User: The target is ProP's activator from Enterobacterales, ProP being an osmoprotectant transporter. The target sequence, possibly a single domain, is: MTLDKNQRAMMLRESWPLLFTQEPLKPMKTGIMQDLITDAEKRKIDFPGLEIGKALKRYTRTIPYQLALASDSQRYDIHGQPDGVVTEEQRQMALTWLKNNPNYPQDAEKSDVAKKAR

The starting nanobody is: QVQLQESGGGLVQPGGSLRLSCAASGFTVSLYKMSWVRQAPGKGLEVVSDINGLKGNTYYADSVRGRFTISRDNAKNTLYLQMNSLKPEDTAVYYCAKKNYSLDGIQSRYRGPGTQVTVSS

Co-folded model of the target and the binder:
Amino acid sequence: MTLDKNQRAMMLRESWPLLFTQEPLKPMKTGIMQDLITDAEKRKIDFPGLEIGKALKRYTRTIPYQLALASDSQRYDIHGQPDGVVTEEQRQMALTWLKNNPNYPQDAEKSDVAKKAR
Amino acid sequence: QVQLQESGGGLVQPGGSLRLSCAASGFTVSLYKMSWVRQAPGKGLEVVSDINGLKGNTYYADSVRGRFTISRDNAKNTLYLQMNSLKPEDTAVYYCAKKNYSLDGIQSRYRGPGTQVTVSS
Repeated sequence: MTLDKNQRAMMLRESWPLLFTQEPLKPMKTGIMQDLITDAEKRKIDFPGLEIGKALKRYTRTIPYQLALASDSQRYDIHGQPDGVVTEEQRQMALTWLKNNPNYPQDAEKSDVAKKAR
Repeated sequence: QVQLQESGGGLVQPGGSLRLSCAASGFTVSLYKMSWVRQAPGKGLEVVSDINGLKGNTYYADSVRGRFTISRDNAKNTLYLQMNSLKPEDTAVYYCAKKNYSLDGIQSRYRGPGTQVTVSS
């Protein structure tokens, strides 16, 4: 089965709502990919592992997910329950990703003081 | 769950000062662009001031520049607006706002219920 990006995102949210529909987003446990594949097979969800992998890659490469990694110390299983931790190293990697994302505002906006020569 | 609660408003004479607070929960204030937005009677919403997430750079509307100071206290997860040299034109409901980032790239703001500031003789 071949899905487009919007269909893959929808299938994640419909299949595992307690993990994928929360705000703020929940950092995923280590090994989540295999748990999702196993659960999809058990429940007879037509969501192949290759398509699950594409969906997760897109989901994690977002500002909301990286903000969750930078903010939350916990990781969560497919049922939205705590399972593991976000390490300090992982939090710092998320902060670096955010700093390098042009859609995450980091540059000075206008301020009370006149800008000096740049 | 994201929550914002403004406080510190009230009645003050022209030339006076007030300090507004915005207690935040459910997210880390220092990671988001935060704003103070006001609505004067019969007028639309005006962005008064912004503070950017990680860098902490600030913006002020021309009408308040030099009189108002936005700040935050990361340990208390709280945003502030120090308002000095208040004028009757500053009378408004003041809202604390958080910039949202959605999975589909749509940007929006979430705001609290607001606090009334009245500057009158």

Where do they meet?

Model: Every structure and binding effect here is a computed best guess, not a measurement. Numbering runs sequentially along each chain, with no antibody scheme.

The binder's Leu31 and Tyr32 in CDR1 and Tyr101 in CDR3 gather around Leu67 on a target helix. Binder Leu54 in CDR2 lies against target Leu95, Lys99 and Tyr104, while binder Leu103 in CDR3 meets target Leu25, Tyr59, Thr62 and Pro64.

User: Would Y101W bind more weakly than the start, or more strongly?

Model: More weakly, by prediction. Binder Tyr101 rests on target Ile63, Pro64, Leu67 and Tyr104. With tryptophan, no reliable binding arrangement emerges, perhaps because the larger ring fits poorly.

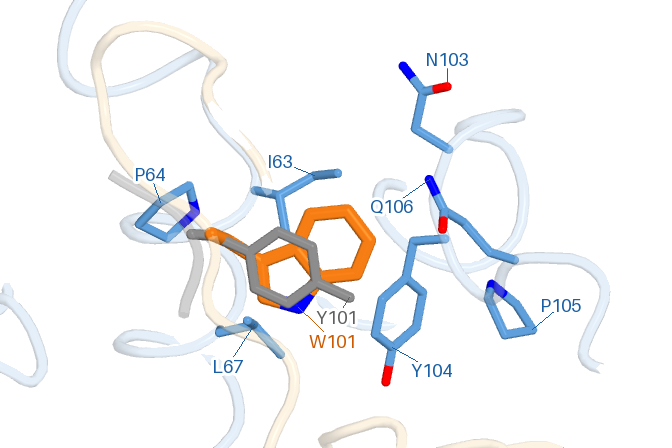
Y101W with the old side chain gray, the new one orange, and target residues including Ile63, Leu67 and Tyr104 blue. Each close-up shows one of several predicted models, with close polar atoms joined by dashes; the discussion ignores those that don't recur across predictions.

User: Is N57S worth pursuing?

Model: Not for binding, which is predicted to be about unchanged. In CDR2, Asn57 grazes target Asp107. The pose shifts, but serine only skims target Gln106, Asp107 and Ala108. The start stays.

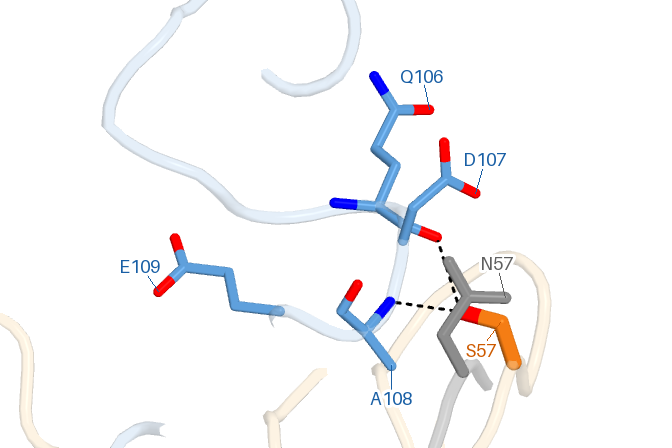
N57S beside target Gln106, Asp107 and Ala108.

User: Tag L31V as better, worse or a tie.

Model: Worse, as modelled. Binder Leu31 contacts target Leu67, Ala70 and Ser71, and its backbone hydrogen-bonds to target Tyr104. The valine variant cannot be placed reliably; its shorter side chain may not span this patch.

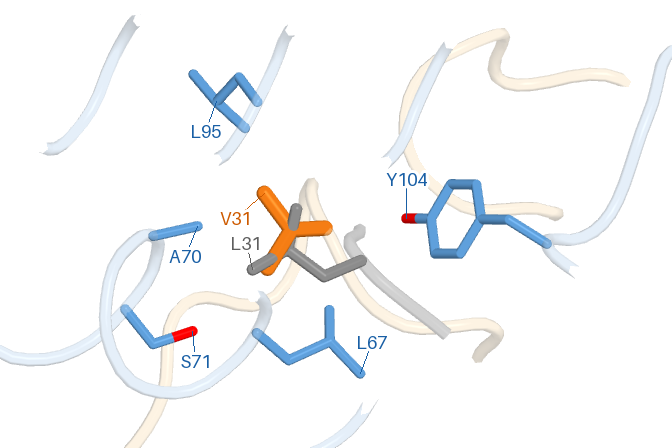
L31V near target Leu67, Ala70, Ser71 and Tyr104.

User: Would Y32D with D50E weaken or strengthen binding?

Model: The prediction is far weaker binding. Binder Tyr32 leans on target Leu67, while Asp50 in CDR2 has no consistent partner. With both mutations, the binder's placement is uncertain. A charge beside leucine may be unfavorable, but this step cannot apportion blame.

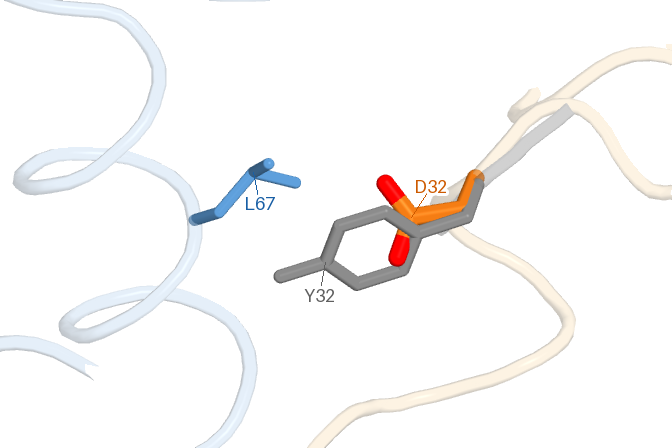
Y32D beside target Leu67.

User: Is N52Y worth pursuing?

Model: Not for binding; it is expected to be roughly equal. In CDR2, Asn52 brushes target Pro105 and Asp107. Tyrosine settles against target Pro105 and Gln106, but the pose moves and binder Leu54 loses target Leu95 and Tyr104, possibly cancelling the gain.

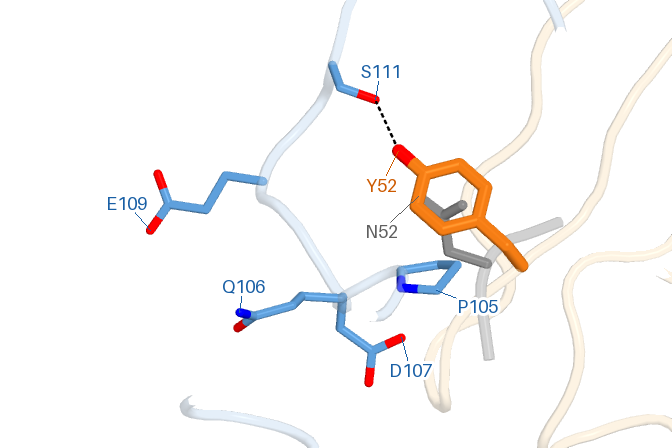
N52Y near target Pro105, Gln106 and Asp107.

User: Better, worse or a tie for G53P?

Model: Better, by prediction, so it becomes the best design so far. Gly53 in CDR2 hardly reaches target Tyr104, whereas proline lies against both that ring and target Pro105. The binder shifts, and its Leu54 loses target Leu95. Proline may help by adding nonpolar surface and stiffening the loop.

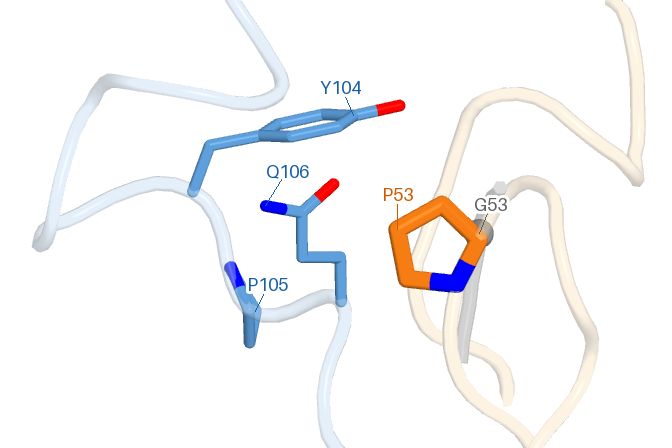
G53P beside target Tyr104, Pro105 and Gln106.

User: Would adding K99L and R109D make binding weaker or stronger?

Model: Probably neither; the predictions are similar, and the pair is dropped. In CDR3, Lys99 rests on target Pro105, which leucine only grazes. Binder position 109 trades a faint contact with target Lys115 for one with Arg118. In the shifted pose, binder Gln107 hydrogen-bonds to the backbone of target Asn103, perhaps compensating.

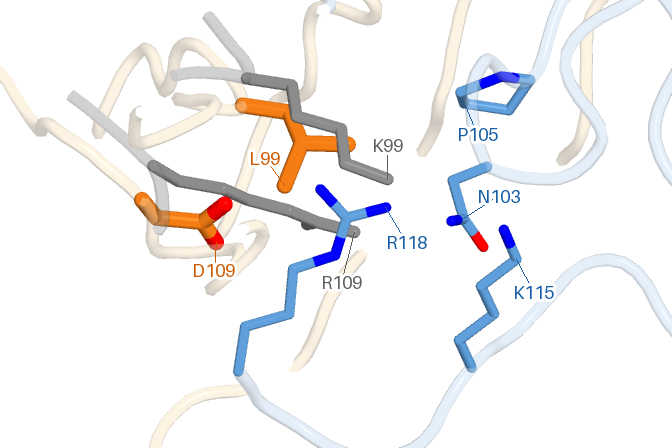
K99L and R109D with target Asn103, Pro105, Lys115 and Arg118.

User: Is Y32D worth pursuing without D50E?

Model: No, it is predicted to bind worse. The binder's Tyr32 covers target Leu67, which aspartate scarcely reaches. The pose moves, bringing CDR2 new contacts with target Asp107 but parting binder Tyr101 from target Tyr104. A short, charged group seems a poor replacement for the ring.

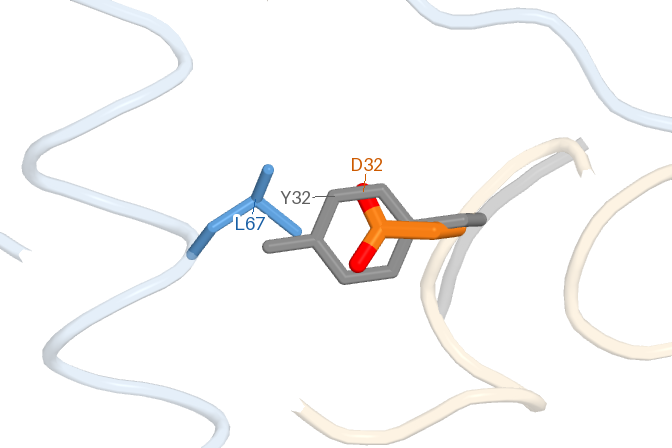
Y32D next to target Leu67.

User: How would you tag R109Y?

Model: A predicted tie, so it is not kept in this step. Binder Arg109 brushes target Lys115. Tyrosine hydrogen-bonds to target Asp112 and lies against it, Val113, Lys116 and Ala117, while binder Leu45 and Tyr59 also gain contacts. These additions do not explain the tie.

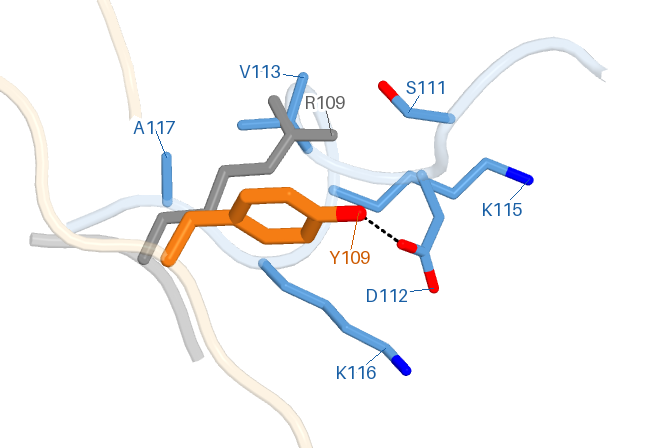
R109Y among target Asp112, Val113, Lys115, Lys116 and Ala117.

User: Would D50Y with Y101V bind more weakly or more strongly?

Model: Far more weakly, as computed. Binder Asp50 has no stable contact, but Tyr101 sits on target Ile63, Pro64, Leu67 and Tyr104. The variant has no dependable pose. Losing that ring is a plausible cause, though added bulk at position 50 could also matter.

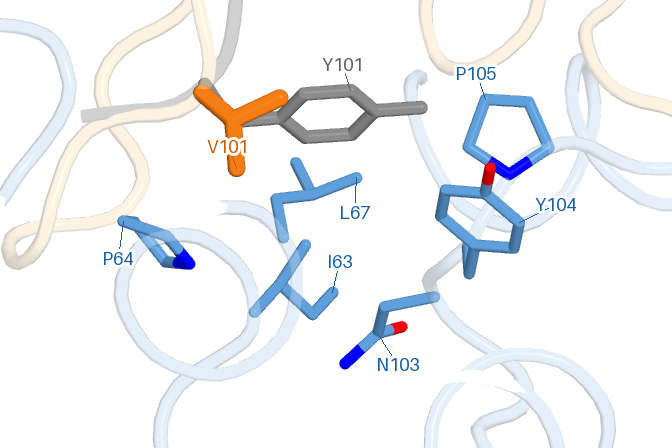
Y101V near target Ile63, Pro64, Leu67 and Tyr104.

User: Is K33T worth keeping?

Model: Not for binding, which is modelled as about the same. The pose shifts, but lysine and threonine at this CDR1 position both merely skim target Pro105, suggesting that neither contributes much.

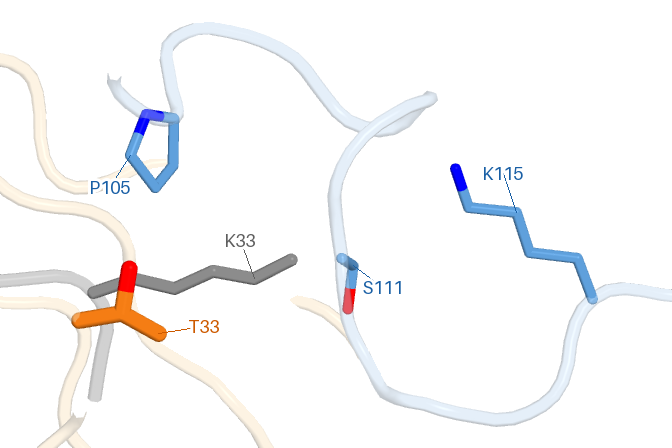
K33T with target Pro105, Ser111 and Lys115.

User: Tag N52T together with N57S.

Model: Better, by prediction, and both join G53P in the best design so far. Binder Asn52 contacts target Pro105 through Asp107, hydrogen-bonding to the Asp107 backbone. Threonine instead bonds to the Gln106 backbone and contacts Gln106 through Ala108. Binder Asn57 only brushes this loop, whereas serine rests on Asp107 and Ala108 and bonds to the Ala108 backbone.

Binder Leu54 also regains target Leu95, and binder Lys55 engages target Gln106, though binder Pro53 loses target Pro105. Small hydroxyl side chains may let the loops fit closely. N57S tied on the starting design and N52T is untested alone, so neither gets sole credit.

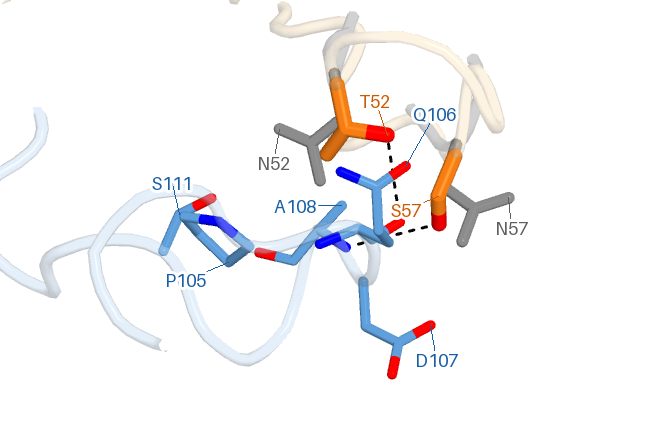
N52T and N57S along target Pro105, Gln106, Asp107 and Ala108.

User: Would Y101F with S108D weaken or strengthen binding?

Model: Weaken it greatly, the prediction says. Phenylalanine keeps the partners of binder Tyr101 and adds target Pro105. Ser108, also in CDR3, grazes target Arg118, while aspartate has no lasting contact. Binder Lys55 and Ser57 lose their hydrogen bonds to target Gln106 and Ala108. The missing hydroxyl, the new charge or both could be responsible.

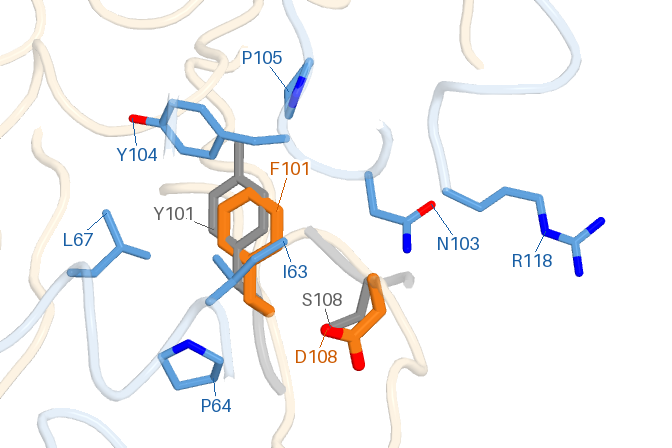
Y101F and S108D with target Leu67, Tyr104, Pro105 and Arg118.

User: Is K55D worth pursuing?

Model: No, its expected binding is worse. Lys55 in CDR2 forms a salt bridge with target Asp107, lies against target Gln106 and bonds to it through its own backbone. Aspartate keeps none of this and may be repelled by Asp107. Binder Leu31, Leu54 and Ser57 also lose contacts, although binder Tyr59 reaches target Ala108.

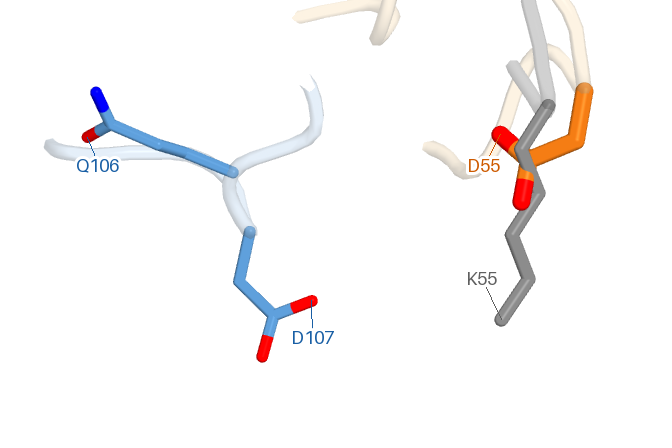
K55D beside target Gln106 and Asp107.

User: Better, worse or a tie for R109Y on the best design so far?

Model: Better, as modelled, and it is carried forward. Here the backbone of binder Arg109 hydrogen-bonds to target Arg118. Tyrosine instead bonds to target Asp112 and rests on the helix at Val113, Lys116 and Ala117. Binder Pro53 gains a backbone hydrogen bond to target Gln106, while binder Leu31 and Tyr101 lose target Ser71 and Pro64, respectively.

Tyrosine makes similar contacts in the earlier tie, so its benefit seems to depend on having Thr52 and Ser57 in the binder.

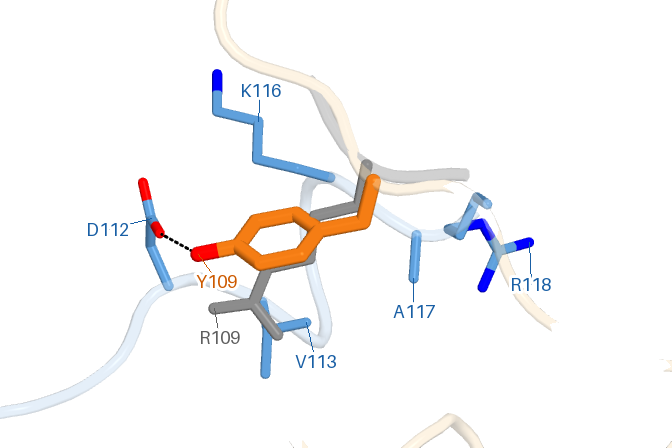
R109Y near target Asp112, Val113, Lys116, Ala117 and Arg118.

User: Would S35L with S57K bind more weakly or more strongly?

Model: More weakly, by prediction. Ser35 in CDR1 contacts target Val113, whereas leucine meets Asp112. At binder position 57, lysine keeps target Asp107 but loses Ala108 and its hydrogen bond. The pose moves: binder Lys33 gains a salt bridge to target Asp112, but binder Thr52 loses target Asp107 and Ala108, and binder Leu31 trades target Leu67 for Ser71. Either larger side chain might disturb the fit.

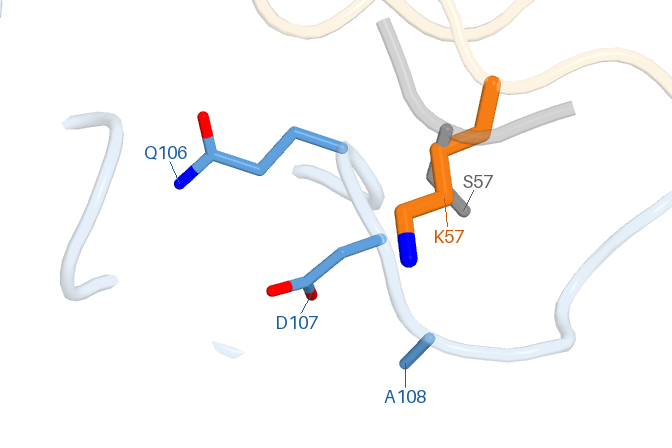
S57K beside target Gln106, Asp107 and Ala108.

User: Which design is best overall?

Model: The one carrying N52T, G53P, N57S and R109Y, with a confidently modelled interface and far better predicted binding than the start: QVQLQESGGGLVQPGGSLRLSCAASGFTVSLYKMSWVRQAPGKGLEVVSDITPLKGSTYYADSVRGRFTISRDNAKNTLYLQMNSLKPEDTAVYYCAKKNYSLDGIQSYYRGPGTQVTVSS

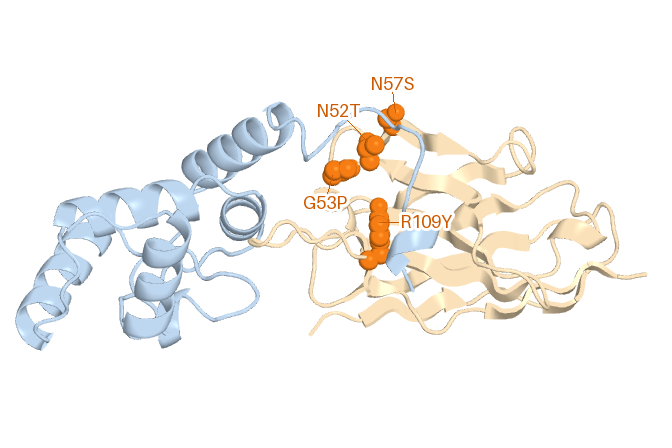
The final complex, with the target pale blue, the binder pale orange and side chains that differ from the start as orange spheres.

User: What does this target want from a binder?

Model: The predictions favor nonpolar and aromatic cover for the target's helices and Tyr104, supplied by binder Leu31, Tyr32, Leu54, Tyr101 and Leu103. Along the target loop from Tyr104 to Ala108, they favor a binder with proline at 53, small hydroxyl side chains at 52 and 57 together, and lysine at 55 facing target Asp107. With that CDR2 in place, they favor tyrosine at 109 against target Asp112 and the adjoining helix.

They disfavor aspartate at binder positions 32 or 55, valine at 31 and tryptophan at 101. Other replacements of Tyr101, and larger residues at 35 and 57, also warrant caution, though that evidence comes only from paired mutations.